Reading a strand-and-groove interface on a CAP domain-containing protein, one variant at a time

The chemical problem here is a mixed surface. The target, a CAP domain-containing protein from Alphaproteobacteria, offers aromatic side chains (Trp104, Trp133, Phe137, Phe178), two histidines (His88, His142), acidic residues (Asp96, Glu101, Glu123) and a good deal of exposed backbone. A binder has to satisfy all of these at once. The 64-residue starting minibinder laid its first strand, residues 2 to 8, across the middle of the site, with its first helix and its other strands contacting the edges. Both the structures and the outcomes below were computed by a prediction model, not measured, and real binding may differ.

Target sequence: MTRFDEVGMRIGKFLRPYAVIWPALTAALVMPSAASAMLPREIQARLLAAHNVARTEVGVPAMHWDDRLATDAEQWARHLARINALVHWGAQGEPDNQEGENLWMGSRGYFPVEQMVGTWAAEKAAFRRARSWEDNFQSVGHYTQMVWRSSTRVGCAIASNAQNDFLVCRYSPQGNFFGQKPY
Starting binder sequence: MVQAFRLNVTEEEFRAITARLAALPGIEVRVAERRESGVVSVTIIDPDGNRLQLRYRREDAARR

Co-folded model of the target and the binder:
Amino acid sequence: MTRFDEVGMRIGKFLRPYAVIWPALTAALVMPSAASAMLPREIQARLLAAHNVARTEVGVPAMHWDDRLATDAEQWARHLARINALVHWGAQGEPDNQEGENLWMGSRGYFPVEQMVGTWAAEKAAFRRARSWEDNFQSVGHYTQMVWRSSTRVGCAIASNAQNDFLVCRYSPQGNFFGQKPY
Amino acid sequence: MVQAFRLNVTEEEFRAITARLAALPGIEVRVAERRESGVVSVTIIDPDGNRLQLRYRREDAARR
């Protein structure tokens, strides 16, 4: 079971062009699936459900998923992954998009989406202790956007780099107007 | 793990909020303004790296 002698005849003919063949394989790597997109539908449903559990608990109508918001969220999440930093839309002079925004960043692959949204929802405890949410806005502002009655649509995306996952959720109409109540 | 959320405020509310925050140690503040709309975005960063964005429209732009 020895093919060495037949291989020797082939080897002599390919010594020069093998360098050219290797570049063709890199072209396939340039089109990564990681550039894609929209979260799988089951992940979208889980993110939406996490919001709507919180809304049901306080008697506000369910949000509906919005693909345009999710597309906006995806573009921003990819930006955050590129710069490896958590930055709101508008912080670098971006035009006002009239969307609410919650952000989350953490170690890649360590957190299911329910835990990411759960850290926002857990602010409910601080919200209930405050006489008004404005008195303790630093501790409750993710939660208040999640349960903001007049926010009817949500769309989210997750992007990753080597170190972190970045979750962006966008809301329309936007919530978190100081001087108004979430519900 | 780091988180961020956005608040929409009036310019008057912005002043009141920043006066309250000025007493807190370790707070970093960054400002961005879009002059054509009059929208000001103010990022507040706590010592743990959590972020809050205050957004308001300047009162002179809002009178239009």

1. Following Phe5Asp + Leu24Ile + Thr43Ile, the complex with the target was predicted to be far less stable. Binder Phe5 had sat on strand 1 against target Gln138, Gly141 and His142, while Leu24 and Thr43 made only light contact with Gln138 and Ala91. The model found no reliable placement for the variant. A likely factor is that Asp put a charge where a nonpolar aromatic ring had been.

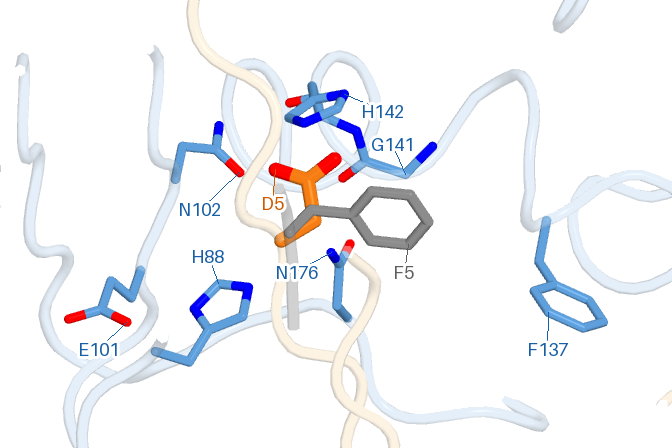
Close-up of Phe5Asp near target His88, Glu101, Asn102, Phe137, Gly141, His142 and Asn176, with the old side chain gray, the new one orange and the target's residues blue. Only one of the repeated predictions is pictured each time, with dashes for its possible hydrogen bonds; some don't hold up in repeat predictions, and the text doesn't count them.

2. What Leu7Ile did, basically, was reduce predicted binding by a wide margin. Leu7, on strand 1, had nestled among target Trp133, Phe137, Asn176 and Phe178. Ile7 kept the three aromatic contacts but lost Asn176, and the whole binder shifted. Both side chains are nonpolar and equal in size, so the difference was probably one of shape: Ile branches closer to the backbone.

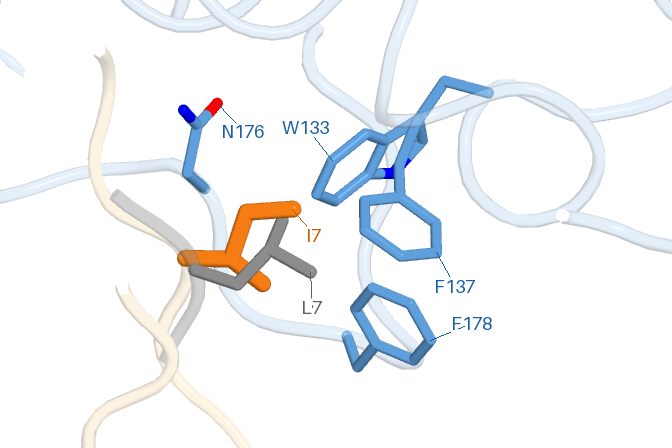
Close-up of Leu7Ile beside target Trp133, Phe137, Asn176 and Phe178.

3. Adding Phe5Leu + Ser41Glu + Arg51Leu to the binder was expected to make binding much weaker. Phe5 had its place by His142, Ser41 lay loosely near target Gly90 and Ala91, and the Arg51 side chain hydrogen-bonded to the backbone of Leu86. The variant's position could not be predicted with confidence. One plausible cost is that Leu51 has no polar group to replace that hydrogen bond.

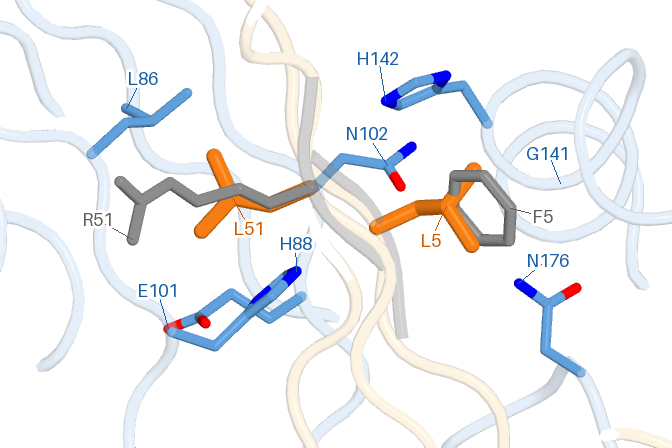
Close-up of Phe5Leu and Arg51Leu near target Leu86, His88, Glu101, Asn102, Gly141, His142 and Asn176.

4. Scoring of Gln3Tyr + Leu7Glu + Asn8Phe against the target placed it far below the current lead in predicted affinity. Gln3 had hydrogen-bonded to target Thr119 and Trp120, Leu7 had filled its aromatic pocket, and the Asn8 side chain had bonded to Gln174 and the backbone of Gly175. No dependable pose came back. Glu7 probably hurt, since it would bring a charge in among aromatic rings.

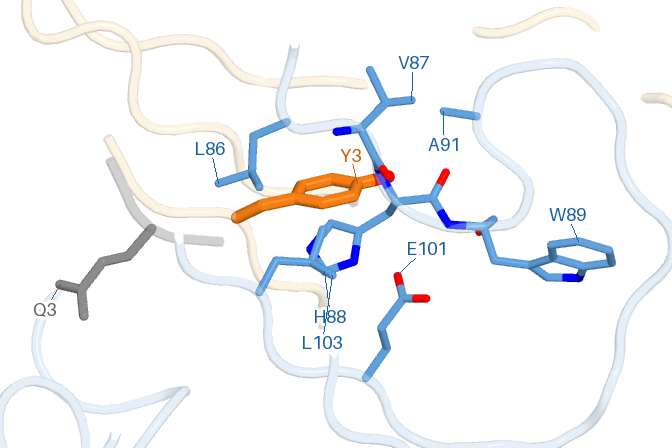
Close-up of Gln3Tyr near target Leu86, Val87, His88, Trp89, Ala91, Glu101 and Leu103.

5. Ala4Val + Asn8His + Leu24Asn, compared with the current lead, was predicted to reduce affinity for the target sharply. Ala4 had touched target Leu86, His88 and Leu103, with its backbone bonded to Leu103 and His142. Asn8 had its polar contacts at Gln174 and Gly175, and Leu24 grazed Gln138. The new contacts are unknown, because the model was unsure of the pose. Val's extra bulk in the tight strand may have been part of the trouble.

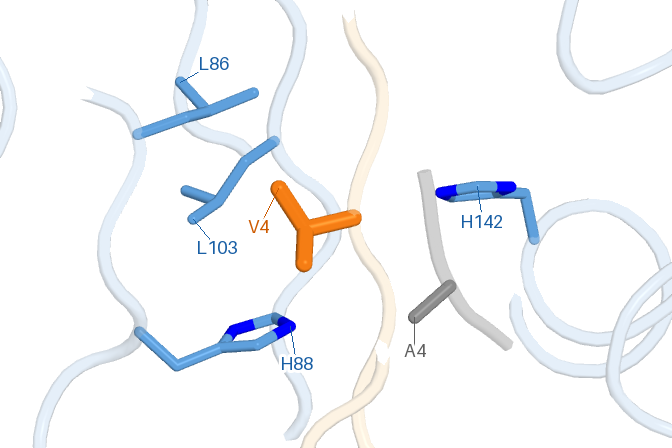
Close-up of Ala4Val near target Leu86, His88, Leu103 and His142.

6. Following Gln3Glu + Ala4Ser + Glu13Arg, the complex with the target was predicted to be more stable, and this variant became the current lead. Glu3 kept Trp104, His142 and the Thr119 hydrogen bond, but lost Trp120 and sat near like-charged Glu123. Ser4 gave up Leu86, gained a hydrogen bond to His88 and kept its backbone bonds. Arg13, on the first helix, still touched Phe178 and now formed a salt bridge with target Glu134. That opposite-charge pairing may have helped, though the three mutations were not separated.

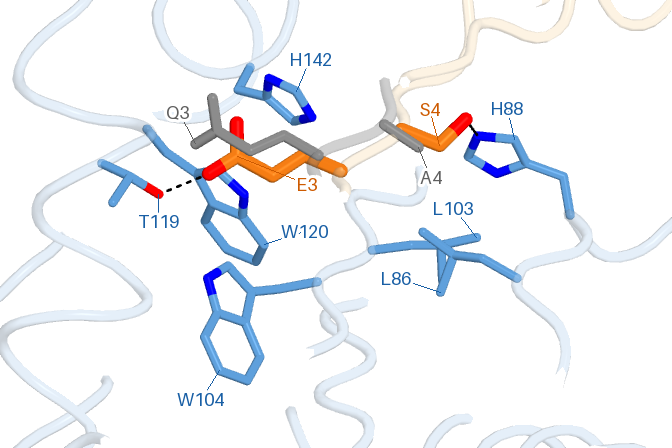
Close-up of Gln3Glu and Ala4Ser near target Leu86, His88, Leu103, Trp104, Thr119, Trp120 and His142.

7. What Arg34Asn did, basically, was reduce predicted binding. Arg34, on strand 2, had no lasting contact in the current lead, whereas Asn34 hydrogen-bonded to the backbone of target Gly93. The binder also shifted: Glu3 lost His142 and Leu21 lost Phe137, while Met1 reached Phe111. The local contact looks like a gain, so the contacts do not really explain the result.

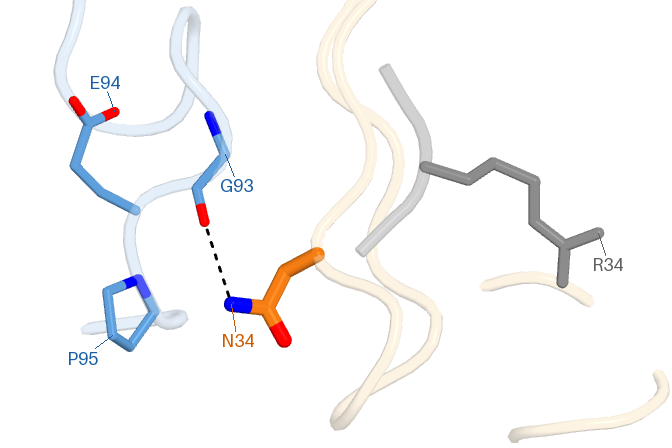
Close-up of Arg34Asn near target Gly93, Glu94 and Pro95.

8. Adding Arg6Tyr + Val9Met + Gln53Gly to the binder was expected to make binding much weaker. The Arg6 side chain had bonded to the backbone of both Trp89 and Glu99; Tyr6 held only Trp89, though it lay against His88 too. Met9 still touched Phe178. Gly53 lost the hydrogen bond to the backbone of Trp89 and nearly all contact with His88. Tyr has fewer hydrogen-bonding groups than Arg, which may account for part of the drop.

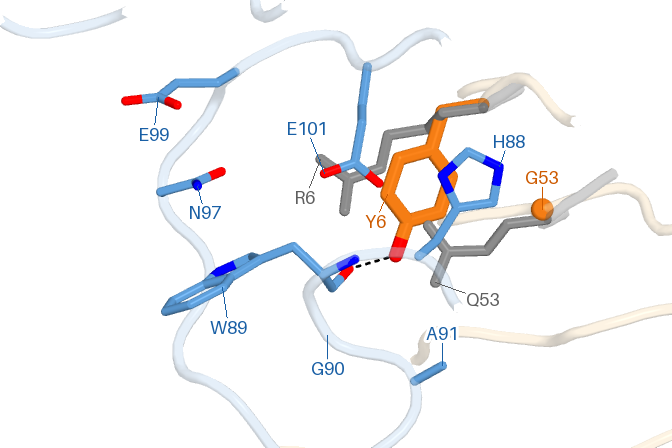
Close-up of Arg6Tyr and Gln53Gly near target His88, Trp89, Gly90, Ala91, Asn97, Glu99 and Glu101.

9. Scoring of Gln53Glu against the target placed it above the current lead in predicted affinity, so it took over that role. Gln53, on strand 4, had rested against His88 and bonded to the backbone of Trp89. Glu53 kept His88 but lost the hydrogen bond, and Val2 lost Leu86. On contacts alone that looks like a loss. A negative charge beside a histidine, which can carry positive charge, may have compensated.

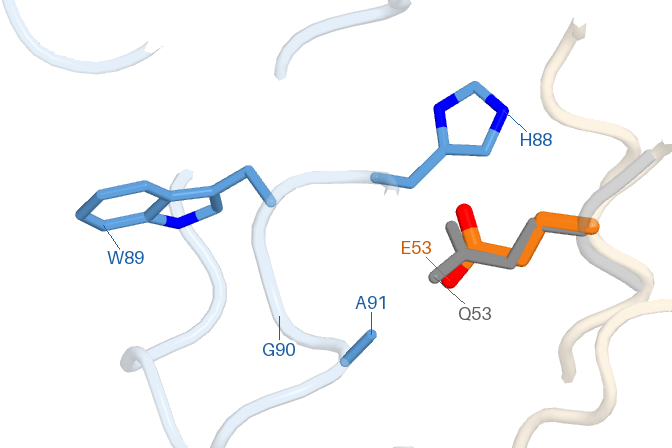
Close-up of Gln53Glu near target His88, Trp89, Gly90 and Ala91.

10. Phe5Tyr + Arg6Lys + Arg57Leu, compared with the current lead, was predicted to reduce affinity for the target drastically. Phe5 had lain against Gln138, Gly141 and His142, Arg6 had held the backbone of Trp89 and Glu99, and Arg57 had paired with target Asp96. The variant gave no trustworthy pose. Lys6 keeps the positive charge but has fewer hydrogen-bonding groups, a possible reason for the loss.

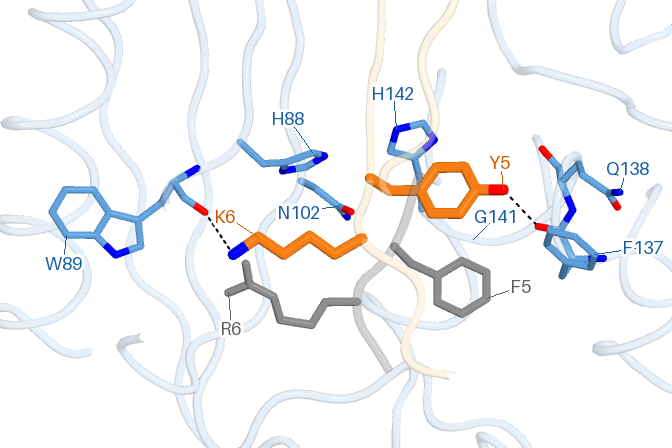
Close-up of Phe5Tyr and Arg6Lys near target His88, Trp89, Asn102, Phe137, Gln138, Gly141 and His142.

11. Following Met1Gln + Glu3Val + Arg57His, the complex with the target was predicted to be about equally stable, and the current lead stayed in place. Gln1 kept Trp104, added Phe111 and hydrogen-bonded to Trp104 and Thr119. Val3 lost its own Thr119 bond but touched Trp104, Trp120 and His142, with no charge near Glu123. His57 all but let go of Asp96. The gains and losses may simply have offset each other.

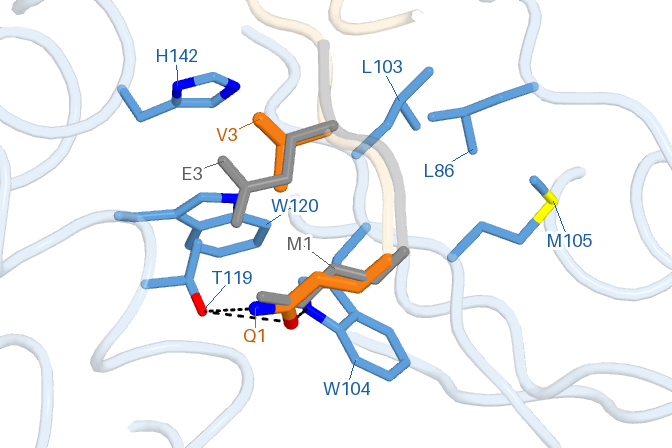
Close-up of Met1Gln and Glu3Val near target Leu86, Leu103, Trp104, Met105, Thr119, Trp120 and His142.

12. What Arg6Lys + Arg34Tyr + Arg55His did, basically, was cut predicted binding severely. Arg6 had its backbone partners at Trp89 and Glu99, Arg34 only brushed Gly90 and Ala91, and Arg55, on strand 4, formed a salt bridge with target Asp96. How the variant would sit remained unclear. His is often uncharged, so His55 was probably a poorer partner for Asp96.

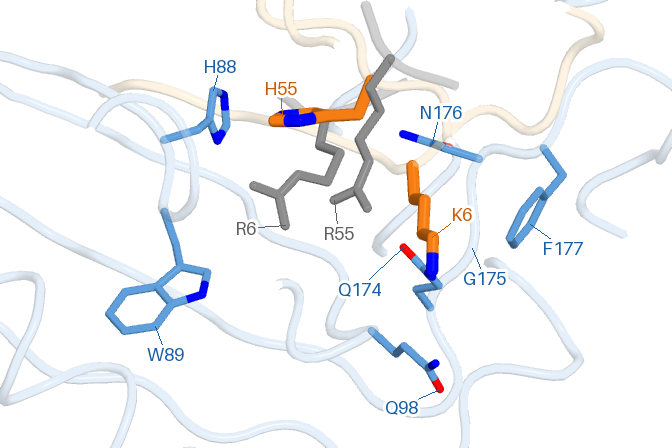
Close-up of Arg6Lys and Arg55His near target His88, Trp89, Gln98, Gln174, Gly175, Asn176 and Phe177.

13. Adding Phe14Ser + Arg34Asn + Asp48Thr to the binder was expected to make binding tighter, and this variant became the current lead. Position 14, on the first helix, had no steady target contact before or after. Asn34 again bonded to the backbone of Gly93, and Thr48 came loosely near target Met1, Thr2 and Arg3. Arg57 lost its salt bridge with Asp96. Arg34Asn had fared worse alone in an earlier background, so the contacts leave the source of the gain open.

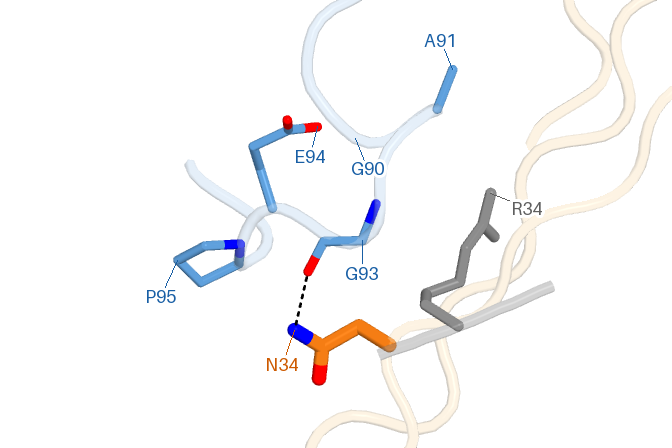
Close-up of Arg34Asn near target Gly90, Ala91, Gly93, Glu94 and Pro95.

14. Scoring of Glu3Arg + Ser4Thr + Asn8Glu against the target placed it far below the current lead in predicted affinity. Arg3 gained a salt bridge with Glu123 but lost Trp104, His142 and Thr119. Thr4 lost the His88 hydrogen bond and the backbone pairing with Leu103. Glu8 kept Gln174 but lost the backbone of Gly175. The binder shifted, and Val2 let go of Met105. Thr's added bulk may have disturbed the strand.

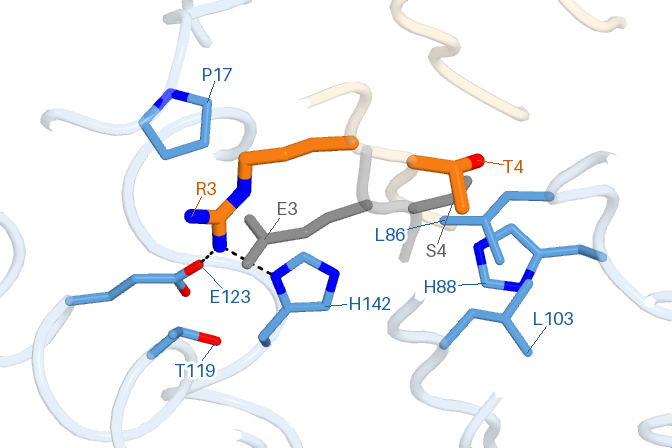
Close-up of Glu3Arg and Ser4Thr near target Pro17, Leu86, His88, Leu103, Thr119, Glu123 and His142.

15. Glu53Asn, compared with the current lead, was predicted to reduce affinity for the target by a large amount. Asn53 still touched His88, just as Glu53 had, yet the whole binder moved. Asn is shorter and uncharged, so losing the negative charge near His88 is a reasonable suspect.

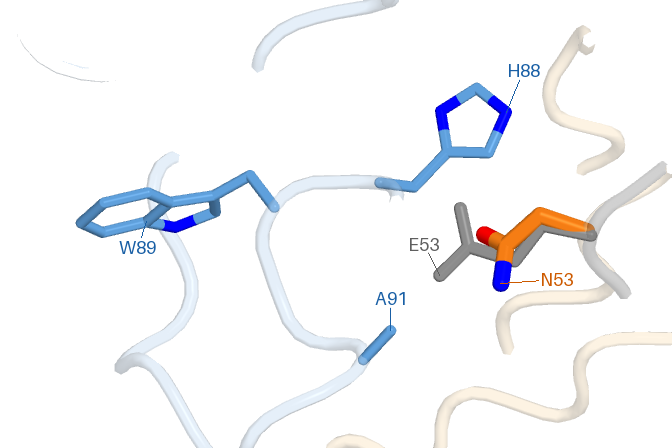
Close-up of Glu53Asn near target His88, Trp89 and Ala91.

16. Following Glu3Gln + Phe5Asn + Ile27Phe, the complex with the target was predicted to be far less stable. Gln3 kept the contacts of Glu3 without the like charge near Glu123. Asn5 hydrogen-bonded to His142 but lost Gln138. Phe27 gave up target Phe4, which Asp46 and Leu52 also lost. Small, polar Asn probably could not replace the nonpolar surface of Phe5.

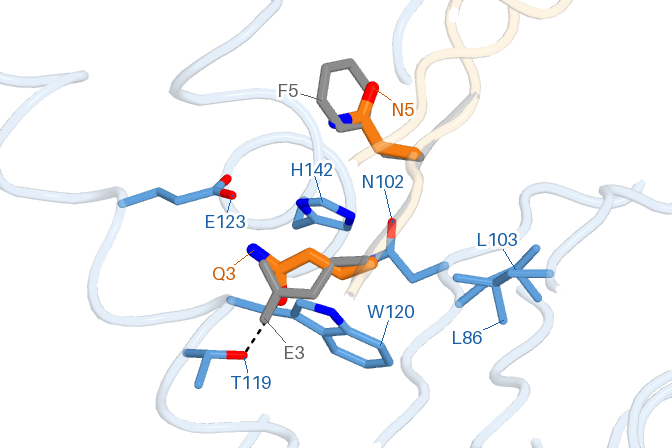
Close-up of Glu3Gln and Phe5Asn near target Leu86, Asn102, Leu103, Thr119, Trp120, Glu123 and His142.

The best design overall was the variant from paragraph 13, which carries Gln3Glu + Ala4Ser + Glu13Arg + Phe14Ser + Arg34Asn + Asp48Thr + Gln53Glu. It was predicted to bind far better than the starting design.

Final binder sequence: MVESFRLNVTEERSRAITARLAALPGIEVRVAENRESGVVSVTIIDPTGNRLELRYRREDAARR

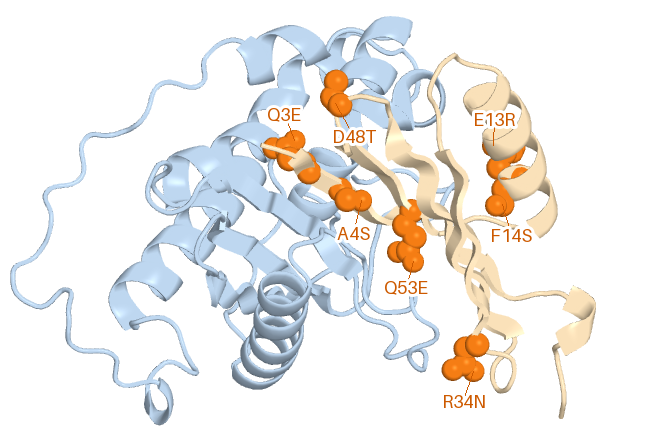
The whole final complex, with the target pale blue, the binder pale orange and the side chains that differ from the start shown as orange spheres.

What the predictions favor is a first strand left largely intact. Position 7 wants Leu among Trp133, Phe137 and Phe178; even Ile, tested alone, fell far behind. Position 5 favored Phe over Asp, Leu, Tyr and Asn, and position 8 favored Asn over Phe, His and Glu, though every one of those replacements arrived in company. With the same caveat, position 4 favored small Ala or Ser over bulkier Val or Thr, and position 6 favored Arg, which reaches several backbone groups, over Lys or Tyr. Position 3 was more tolerant: Glu is in the best design, and a variant with Val drew level.

On strand 4, position 53 gave the clearest lesson, because single mutations favored Glu over both Gln and Asn beside His88. Arg51 and Arg55 look worth keeping for the Leu86 backbone and Asp96, while Arg57 seems less essential. Asn34 depends on its background. The things to avoid are charges in the aromatic pocket, extra bulk in the central strand, and judging a mutation by one new contact when the whole binder may shift.